# A helical minibinder against a bacterial ATPase

The starting design is a 66-residue minibinder that lays its second helix across a bacterial ATPase, with its third helix alongside.

Target sequence, possibly one domain of the protein: MKAEVSVVGKEIIGIKTFDAPRELVWDAWTDPKHVAIWWGPNGFTNTIHEMSVKPGGIWRFIMHGPDGVDYPNRIEFIEVVKPEKLVYDHGDDSNPKQFHVTVLFEEEGSKTKLTMRSRFPSEEDVKNVADFALDGLRETLGRLENFLGKK

Starting binder: MTPKELFEEVRELRKKVPDSFALNVLGQGLGSAIRKLNQGDESEETKEKFRKAIKFLEKLIEKQKQ

The predicted pose of the binder on its target:
Amino acid sequence: MKAEVSVVGKEIIGIKTFDAPRELVWDAWTDPKHVAIWWGPNGFTNTIHEMSVKPGGIWRFIMHGPDGVDYPNRIEFIEVVKPEKLVYDHGDDSNPKQFHVTVLFEEEGSKTKLTMRSRFPSEEDVKNVADFALDGLRETLGRLENFLGKK
Amino acid sequence: MTPKELFEEVRELRKKVPDSFALNVLGQGLGSAIRKLNQGDESEETKEKFRKAIKFLEKLIEKQKQ
Repeated sequence: MKAEVSVVGKEIIGIKTFDAPRELVWDAWTDPKHVAIWWGPNGFTNTIHEMSVKPGGIWRFIMHGPDGVDYPNRIEFIEVVKPEKLVYDHGDDSNPKQFHVTVLFEEEGSKTKLTMRSRFPSEEDVKNVADFALDGLRETLGRLENFLGKK
Repeated sequence: MTPKELFEEVRELRKKVPDSFALNVLGQGLGSAIRKLNQGDESEETKEKFRKAIKFLEKLIEKQKQ
């Protein structure tokens, strides 16, 4: 139910089981019309400039914060194994490889266990952001749950 | 200080730091606290979140001087 979020070494890890089959959770993550709705902590909205979900493909988007601040983002996909695995580098245009993400979509009966591992360059980098990143990740996965629960 | 005053300090300090992923993560992590502030929340929890953001930004500003 509630997302489990933690710091392990250089990684921030989120684990959540969704009451939906993998194909729907995958689609929510990879269709720009869907991901734009749920992506980000509570209060964020999104503008997607491009999204090509394939190895070497780019997802370039702006997260619009509830404080009125825009956060440009750039994701470069490395692995795309539908419907079970995404691997990508996440950053922005100035620093495109700020952290490395693996998302696993595991089938559990009719449900999906999602594991998101975000690897940073050092433990210090994780420590510096952990107080904010864990809350953000928990909220983001909750928004995905809410999106999947709507028909 | 009120949560609103603490948040205004966060915004002022943010102007002194160039864009970076650390600031992207900070902004994302403050989303819930900002929503609570906008709803009139005066809790110590909300204040503490902004105080942590202030300390984080002050640390980044000091690193730029080195």

On binder helix 2, Phe21 rests against target Gln98, Phe99 and Phe120, Gln28 meets target Pro41, Phe44 and Met63, and Ser32 hydrogen-bonds to target Glu139. Side chains from both helices surround target Phe132.

All structures and binding effects here are computed, and none has been measured. Each mutant is made from the best design so far, the incumbent, and replaces it only where stated. Residues belong to the binder unless marked as the target's.

## Around target Phe132

Q: What happens with Gly29 to Asp and Lys52 to Glu?

A: The mutant is predicted to bind worse. Gly29, on helix 2, grazes target Phe132 and Asp135, while Lys52, on helix 3, leans on the same phenylalanine. The mutant cannot be placed reliably. New negative charges may be unwelcome near the target's aspartates, but neither change is isolated.

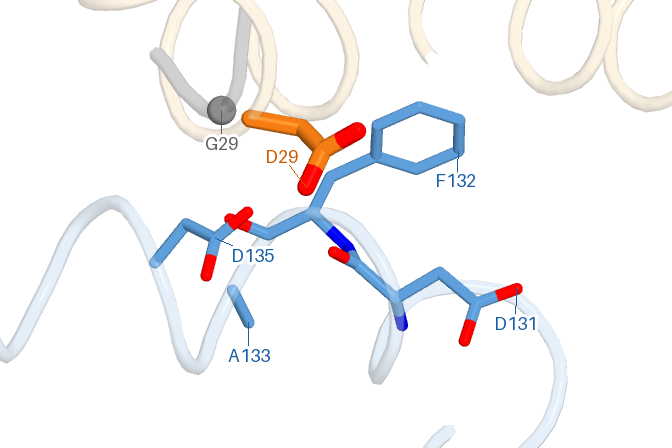
Gly29 to Asp is overlaid on the earlier pose near target Phe132 and Asp135, with the old side chain gray, the new orange and target residues blue. The close-ups each come from a single predicted structure, whose polar contacts are dashed; the discussion ignores those that don't recur across predictions.

Q: And Gly29 to Met alone?

A: This is expected to be a weaker binder, again with an uncertain placement. Since methionine is uncharged, a lack of room at position 29 could explain both results.

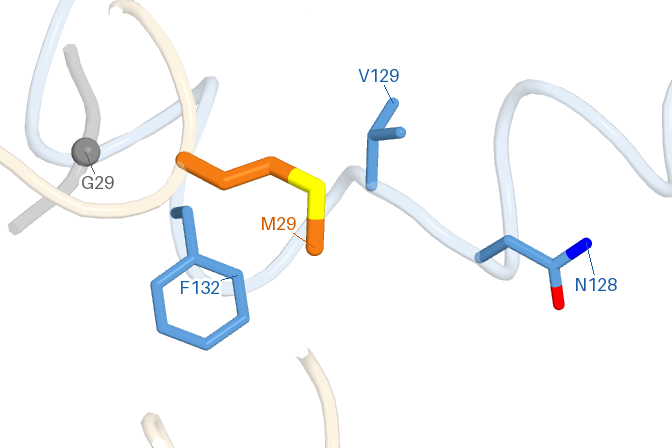
Gly29 to Met, near target Asn128, Val129 and Phe132.

Q: How do Ala53 to Gln and Phe56 to Gln fare?

A: Predicted binding is worse. Both original helix 3 residues touch target Phe132, and Phe56 also meets target Asn128. No dependable arrangement emerges for the mutant, but polar amides plausibly make a poorer cover for an aromatic ring.

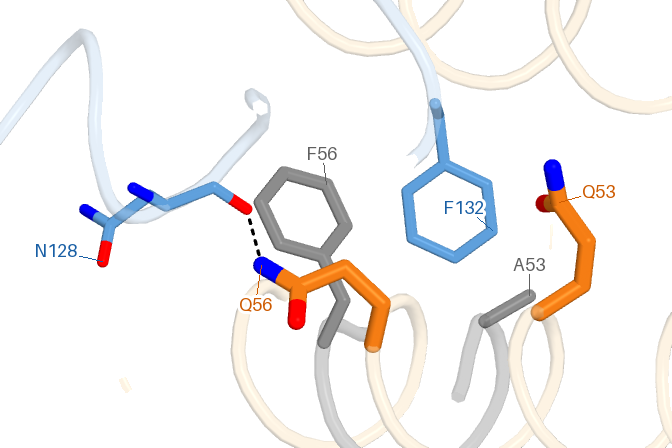
Ala53 to Gln and Phe56 to Gln, beside target Asn128 and Phe132.

## The flanking helices

Q: What does Arg11 to Met do on helix 1?

A: The mutant is predicted to bind better and becomes the incumbent. Arg11 has no consistent partner, whereas methionine brushes target Asp67 and Val69. Arg14 gains a salt bridge to target Asp67 and a hydrogen bond to target Tyr71, though Lys49 loses its bond to the backbone of target Asp131. The benefit may be partly indirect.

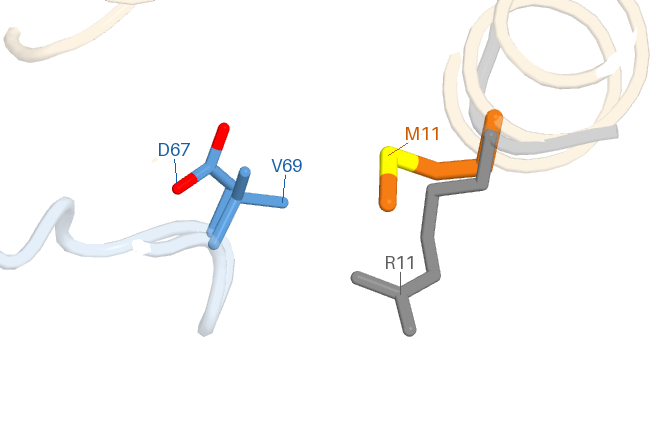
Arg11 to Met, near target Asp67 and Val69.

Q: What about Lys49 to Arg on helix 3?

A: A stronger binder is expected, and the change is kept. Arginine preserves lysine's salt bridge to target Asp135, adds a salt bridge and a backbone hydrogen bond with target Asp131, and lies against target Phe132. Its broad guanidinium group probably spans this acidic patch more readily than lysine's amine.

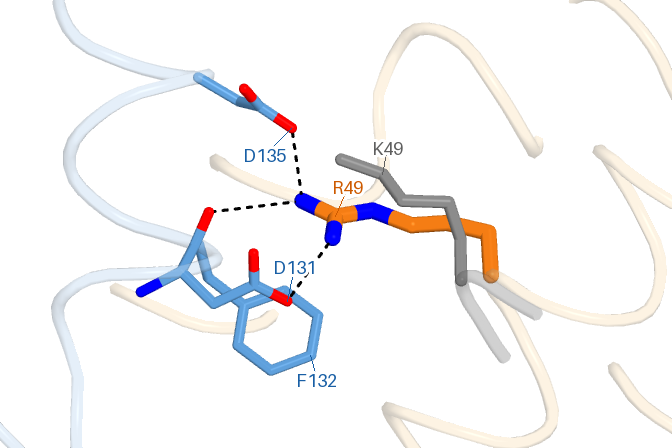
Lys49 to Arg, with target Asp131, Phe132 and Asp135.

## Along helix 2

Q: What follows from Met11 to Ala with Ser20 to Trp?

A: This mutant is predicted to bind far worse. Alanine gives up methionine's light contacts. Early in helix 2, tryptophan trades serine's hydrogen bond to target Asp92 for one to the backbone of target Pro72, and presses against target Gly91, Asp92 and Gln98. Farther away, Phe56 gains contacts while Arg49 loses its salt bridge to target Asp131. The bulky ring may shift the binder, though either change could be responsible.

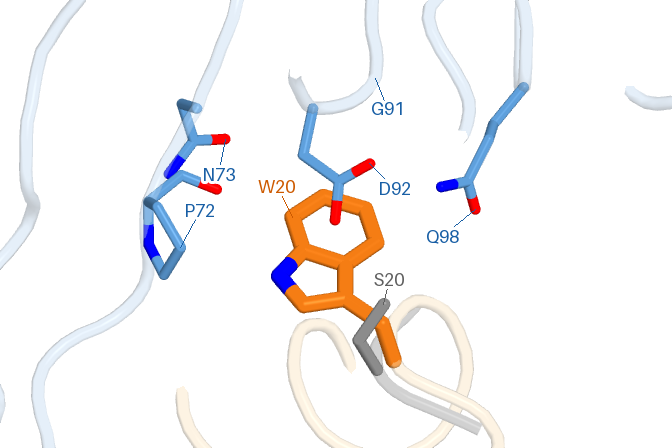
Ser20 to Trp, among target Pro72, Gly91, Asp92 and Gln98.

Q: How about Asn24 to Arg and Asn38 to Gln?

A: The result is expected to be a far stronger binder, and both changes carry forward. Arg24 retains asparagine's contact with target Tyr71, adding hydrogen bonds to target Asn73 and Gln98 and a salt bridge to target Asp92. Asn38 only skims target Pro66, whereas glutamine hydrogen-bonds to its backbone. Extra reach seems useful at both sites, but their contributions cannot be separated here.

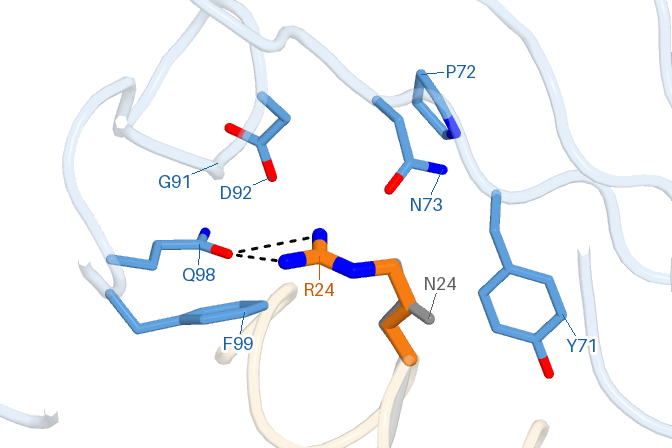
Asn24 to Arg, with target Tyr71, Asn73, Asp92 and Gln98.

Q: What comes of Gly31 to Ala plus Arg35 to Leu?

A: Better binding is predicted, making this the incumbent. Glycine lightly touches target Asn42 and Pro66, while alanine's methyl settles against target Pro41 and Phe44. Leucine keeps arginine's contacts with target Asn42 and Gly43 and adds target Pro66, and Phe56 picks up target Val129. Together the changes probably improve the nonpolar fit against these loops.

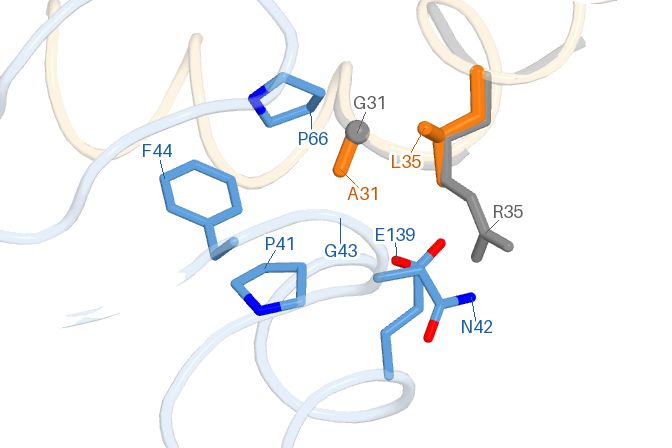
Gly31 to Ala and Arg35 to Leu, by target Pro41, Asn42, Phe44 and Pro66.

Q: What is the effect of Ile34 to Thr?

A: Predicted binding is about the same, so Ile34 stays. Both residues rest on target Pro66 and Asp67, suggesting that a smaller, more polar branched side chain suffices.

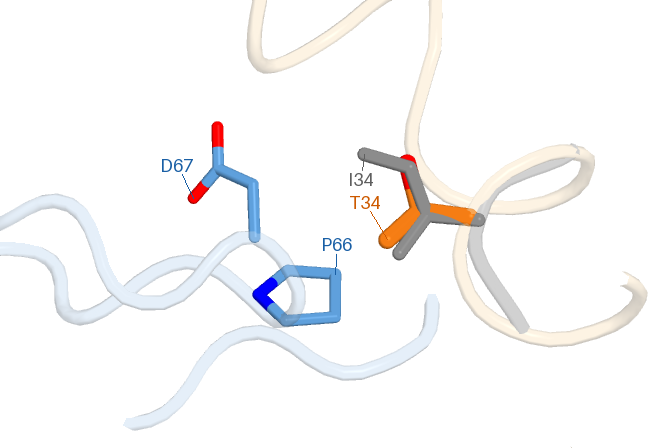
Ile34 to Thr, beside target Pro66 and Asp67.

Q: And Ser20 to Thr?

A: No real difference is predicted. In the incumbent, serine hydrogen-bonds to target Asp92 and Gln98, and threonine, which also carries a hydroxyl, does likewise.

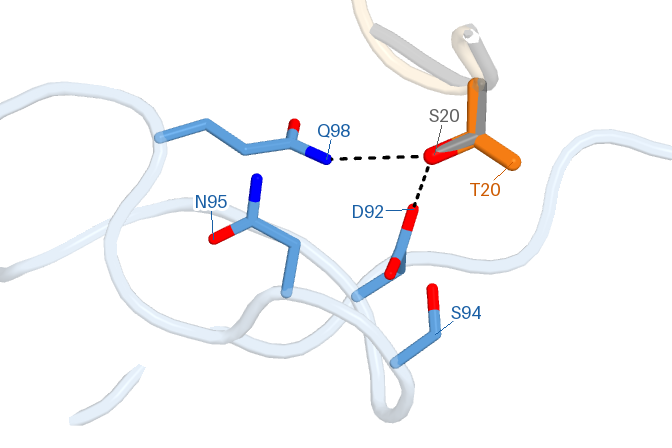
Ser20 to Thr, near target Asp92 and Gln98.

Q: How does Arg24 to Gly fare?

A: It is expected to give a weaker binder. Glycine scarcely reaches target Tyr71 and forfeits the bonds to target Asn73, Asp92 and Gln98. Ser20 also loses its bond to target Gln98. This single change supports a contribution from the arginine side chain itself.

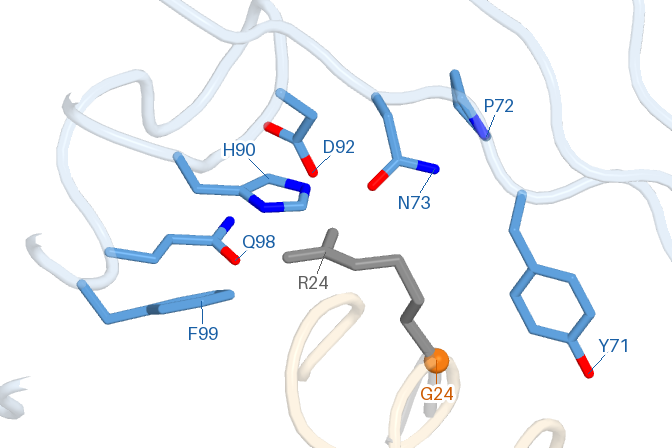
Arg24 to Gly, with target Tyr71, Asn73, Asp92 and Gln98.

Q: What does Ala31 to Val do?

A: The mutant is predicted to bind far worse. Alanine fits against target Pro41 and Phe44, but with valine the binder has no trustworthy placement. The space probably admits a methyl group and little more.

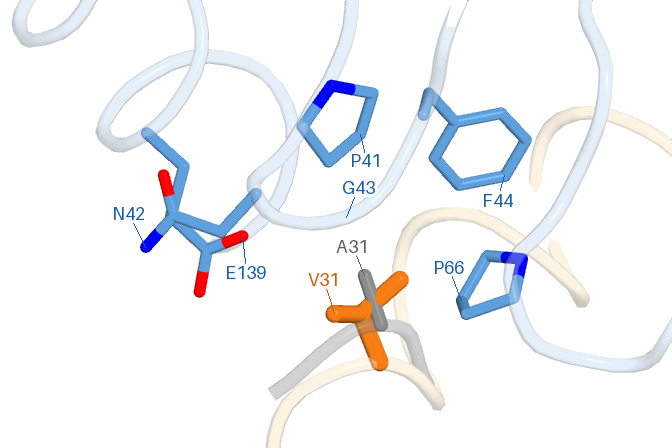
Ala31 to Val, near target Pro41, Phe44 and Pro66.

## The aromatic contacts and their rim

Q: What happens with Phe21 to Trp and Lys52 to Leu?

A: A weaker binder is expected. Tryptophan keeps phenylalanine's contacts with target Gln98, Phe120 and Val129, but exchanges target Phe99 for target Asp125. Leu52, like lysine, only grazes the target. Ser20 loses its hydrogen bonds, and Arg49 its salt bridge to target Asp131. The larger ring may seat poorly, although it is not tested alone.

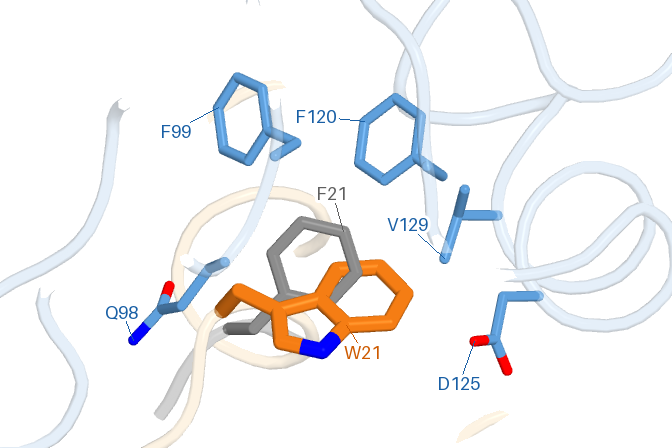
Phe21 to Trp, among target Phe99, Phe120, Asp125 and Val129.

Q: What about Lys52 to Ile?

A: Binding is predicted to stay about level. Lysine skims target Asp131 and Phe132. Isoleucine sits more fully on that ring, but Phe56 loses target Val129, so the effects may cancel.

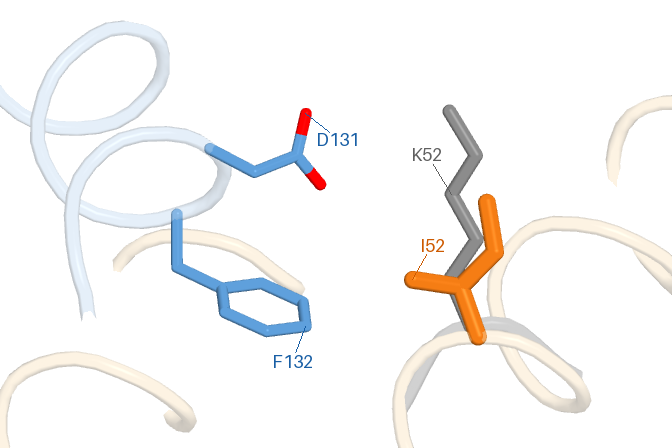
Lys52 to Ile, beside target Asp131 and Phe132.

Q: How does Ser20 to Arg compare?

A: It is expected to bind about as well as the incumbent. Serine's hydrogen bonds give way to glancing contacts with target Pro72, Asp92 and Ser94, which suggests those bonds are dispensable.

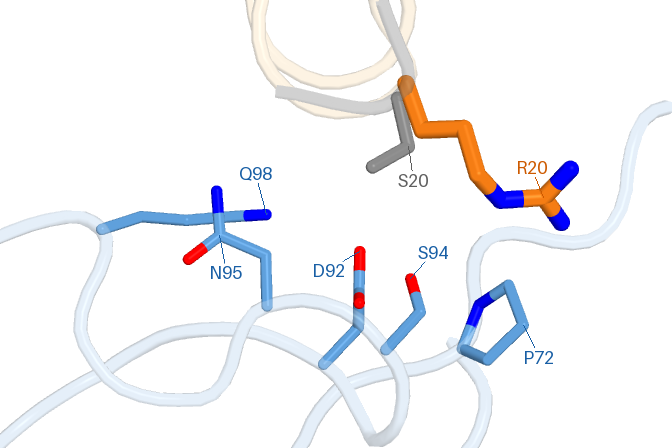
Ser20 to Arg, near target Pro72, Asp92 and Ser94.

Q: What results from Arg14 to Met with Ala53 to Ile?

A: Far worse binding is predicted. Arg14 rests on target Val69, whereas methionine merely brushes target Tyr71. Ile53 still meets target Phe132, but Val25 loses target Phe132 and Ala133. Arg24 leaves target Tyr71 and gains a bond to the backbone of target Pro72. Extra bulk at position 53 might displace helix 2, though the pairing leaves the cause open.

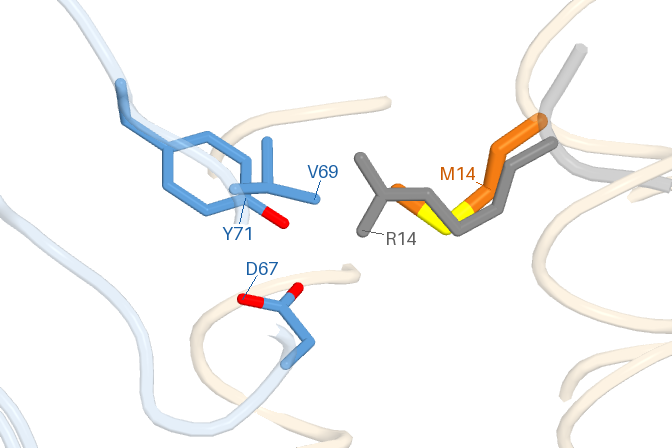
Arg14 to Met, with target Asp67, Val69 and Tyr71.

Q: And Pro18 to Leu with Ile34 to Thr?

A: Predicted binding hardly moves. Loop position 18 makes no lasting target contact with either side chain, and threonine again matches isoleucine against target Pro66 and Asp67.

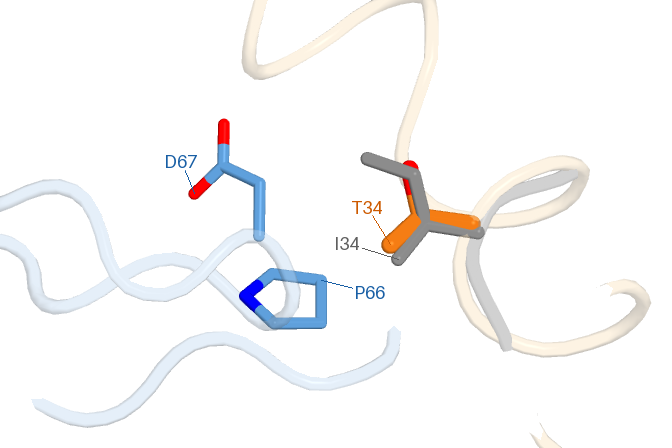
Ile34 to Thr, next to target Pro66 and Asp67.

Q: What do Arg14 to Met and Arg24 to Lys do together?

A: The mutant is predicted to bind worse. Met14 again gives up target Val69. Lysine retains arginine's links to target Tyr71, Asp92 and Gln98 but lacks the hydrogen bond to target Asn73. Either loss could matter.

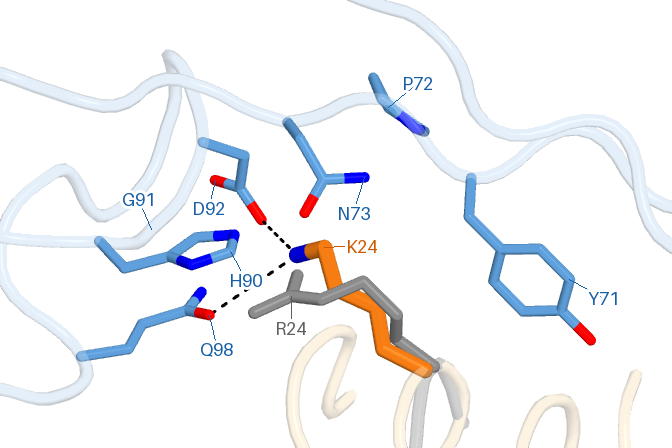
Arg24 to Lys, with target Tyr71, Asn73, Asp92 and Gln98.

Q: What is the effect of Leu23 to Arg on helix 2?

A: Much the same binding is expected. Both side chains only skirt target Tyr71, so this position probably lies too far out to matter much.

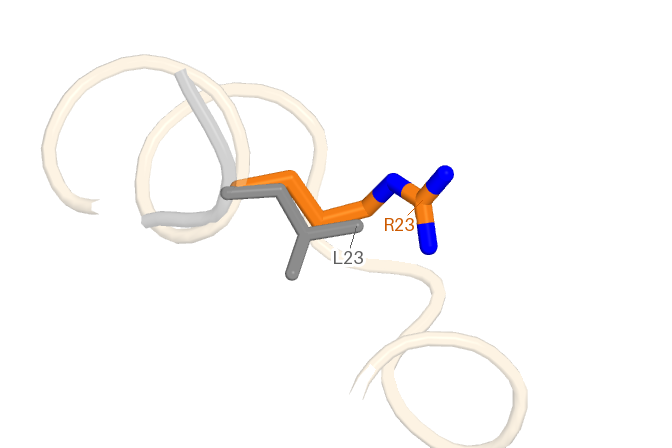
Leu23 to Arg, with no target residue near enough to draw.

## What this target wants

The best design carries Arg11 to Met, Asn24 to Arg, Gly31 to Ala, Arg35 to Leu, Asn38 to Gln and Lys49 to Arg. It is predicted to bind far better than the start, with a confidently modelled interface.

Final binder: MTPKELFEEVMELRKKVPDSFALRVLGQGLASAILKLQQGDESEETKERFRKAIKFLEKLIEKQKQ

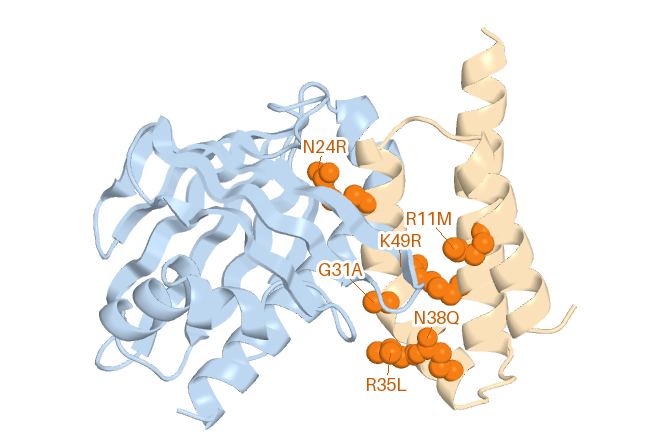
The final complex has the target in pale blue, the binder in pale orange and the changed side chains as orange spheres.

The predictions favor a close nonpolar fit, with Phe21 against target Phe99 and Phe120, and Val25, Leu26, Leu30, Ala53 and Phe56 around target Phe132. They favor small residues where space appears tight, namely Gly29 and Ala31. Around this core, they favor Arg24 reaching target Asn73, Asp92 and Gln98, Arg49 spanning target Asp131 and Asp135, and Met11 on helix 1. Leu35 and Gln38 meet target Pro66, though each arrives with another change.

Positions 18, 23 and 34 tolerate the changes tried, as does position 20 with Thr or Arg and position 52 with Ile. The clearest things to avoid are extra bulk at 29 or 31 and removal of the Arg24 side chain. On the less certain evidence of paired changes, the predictions also disfavor tryptophan at 20 or 21 and replacement of Arg14, Ala53 or Phe56.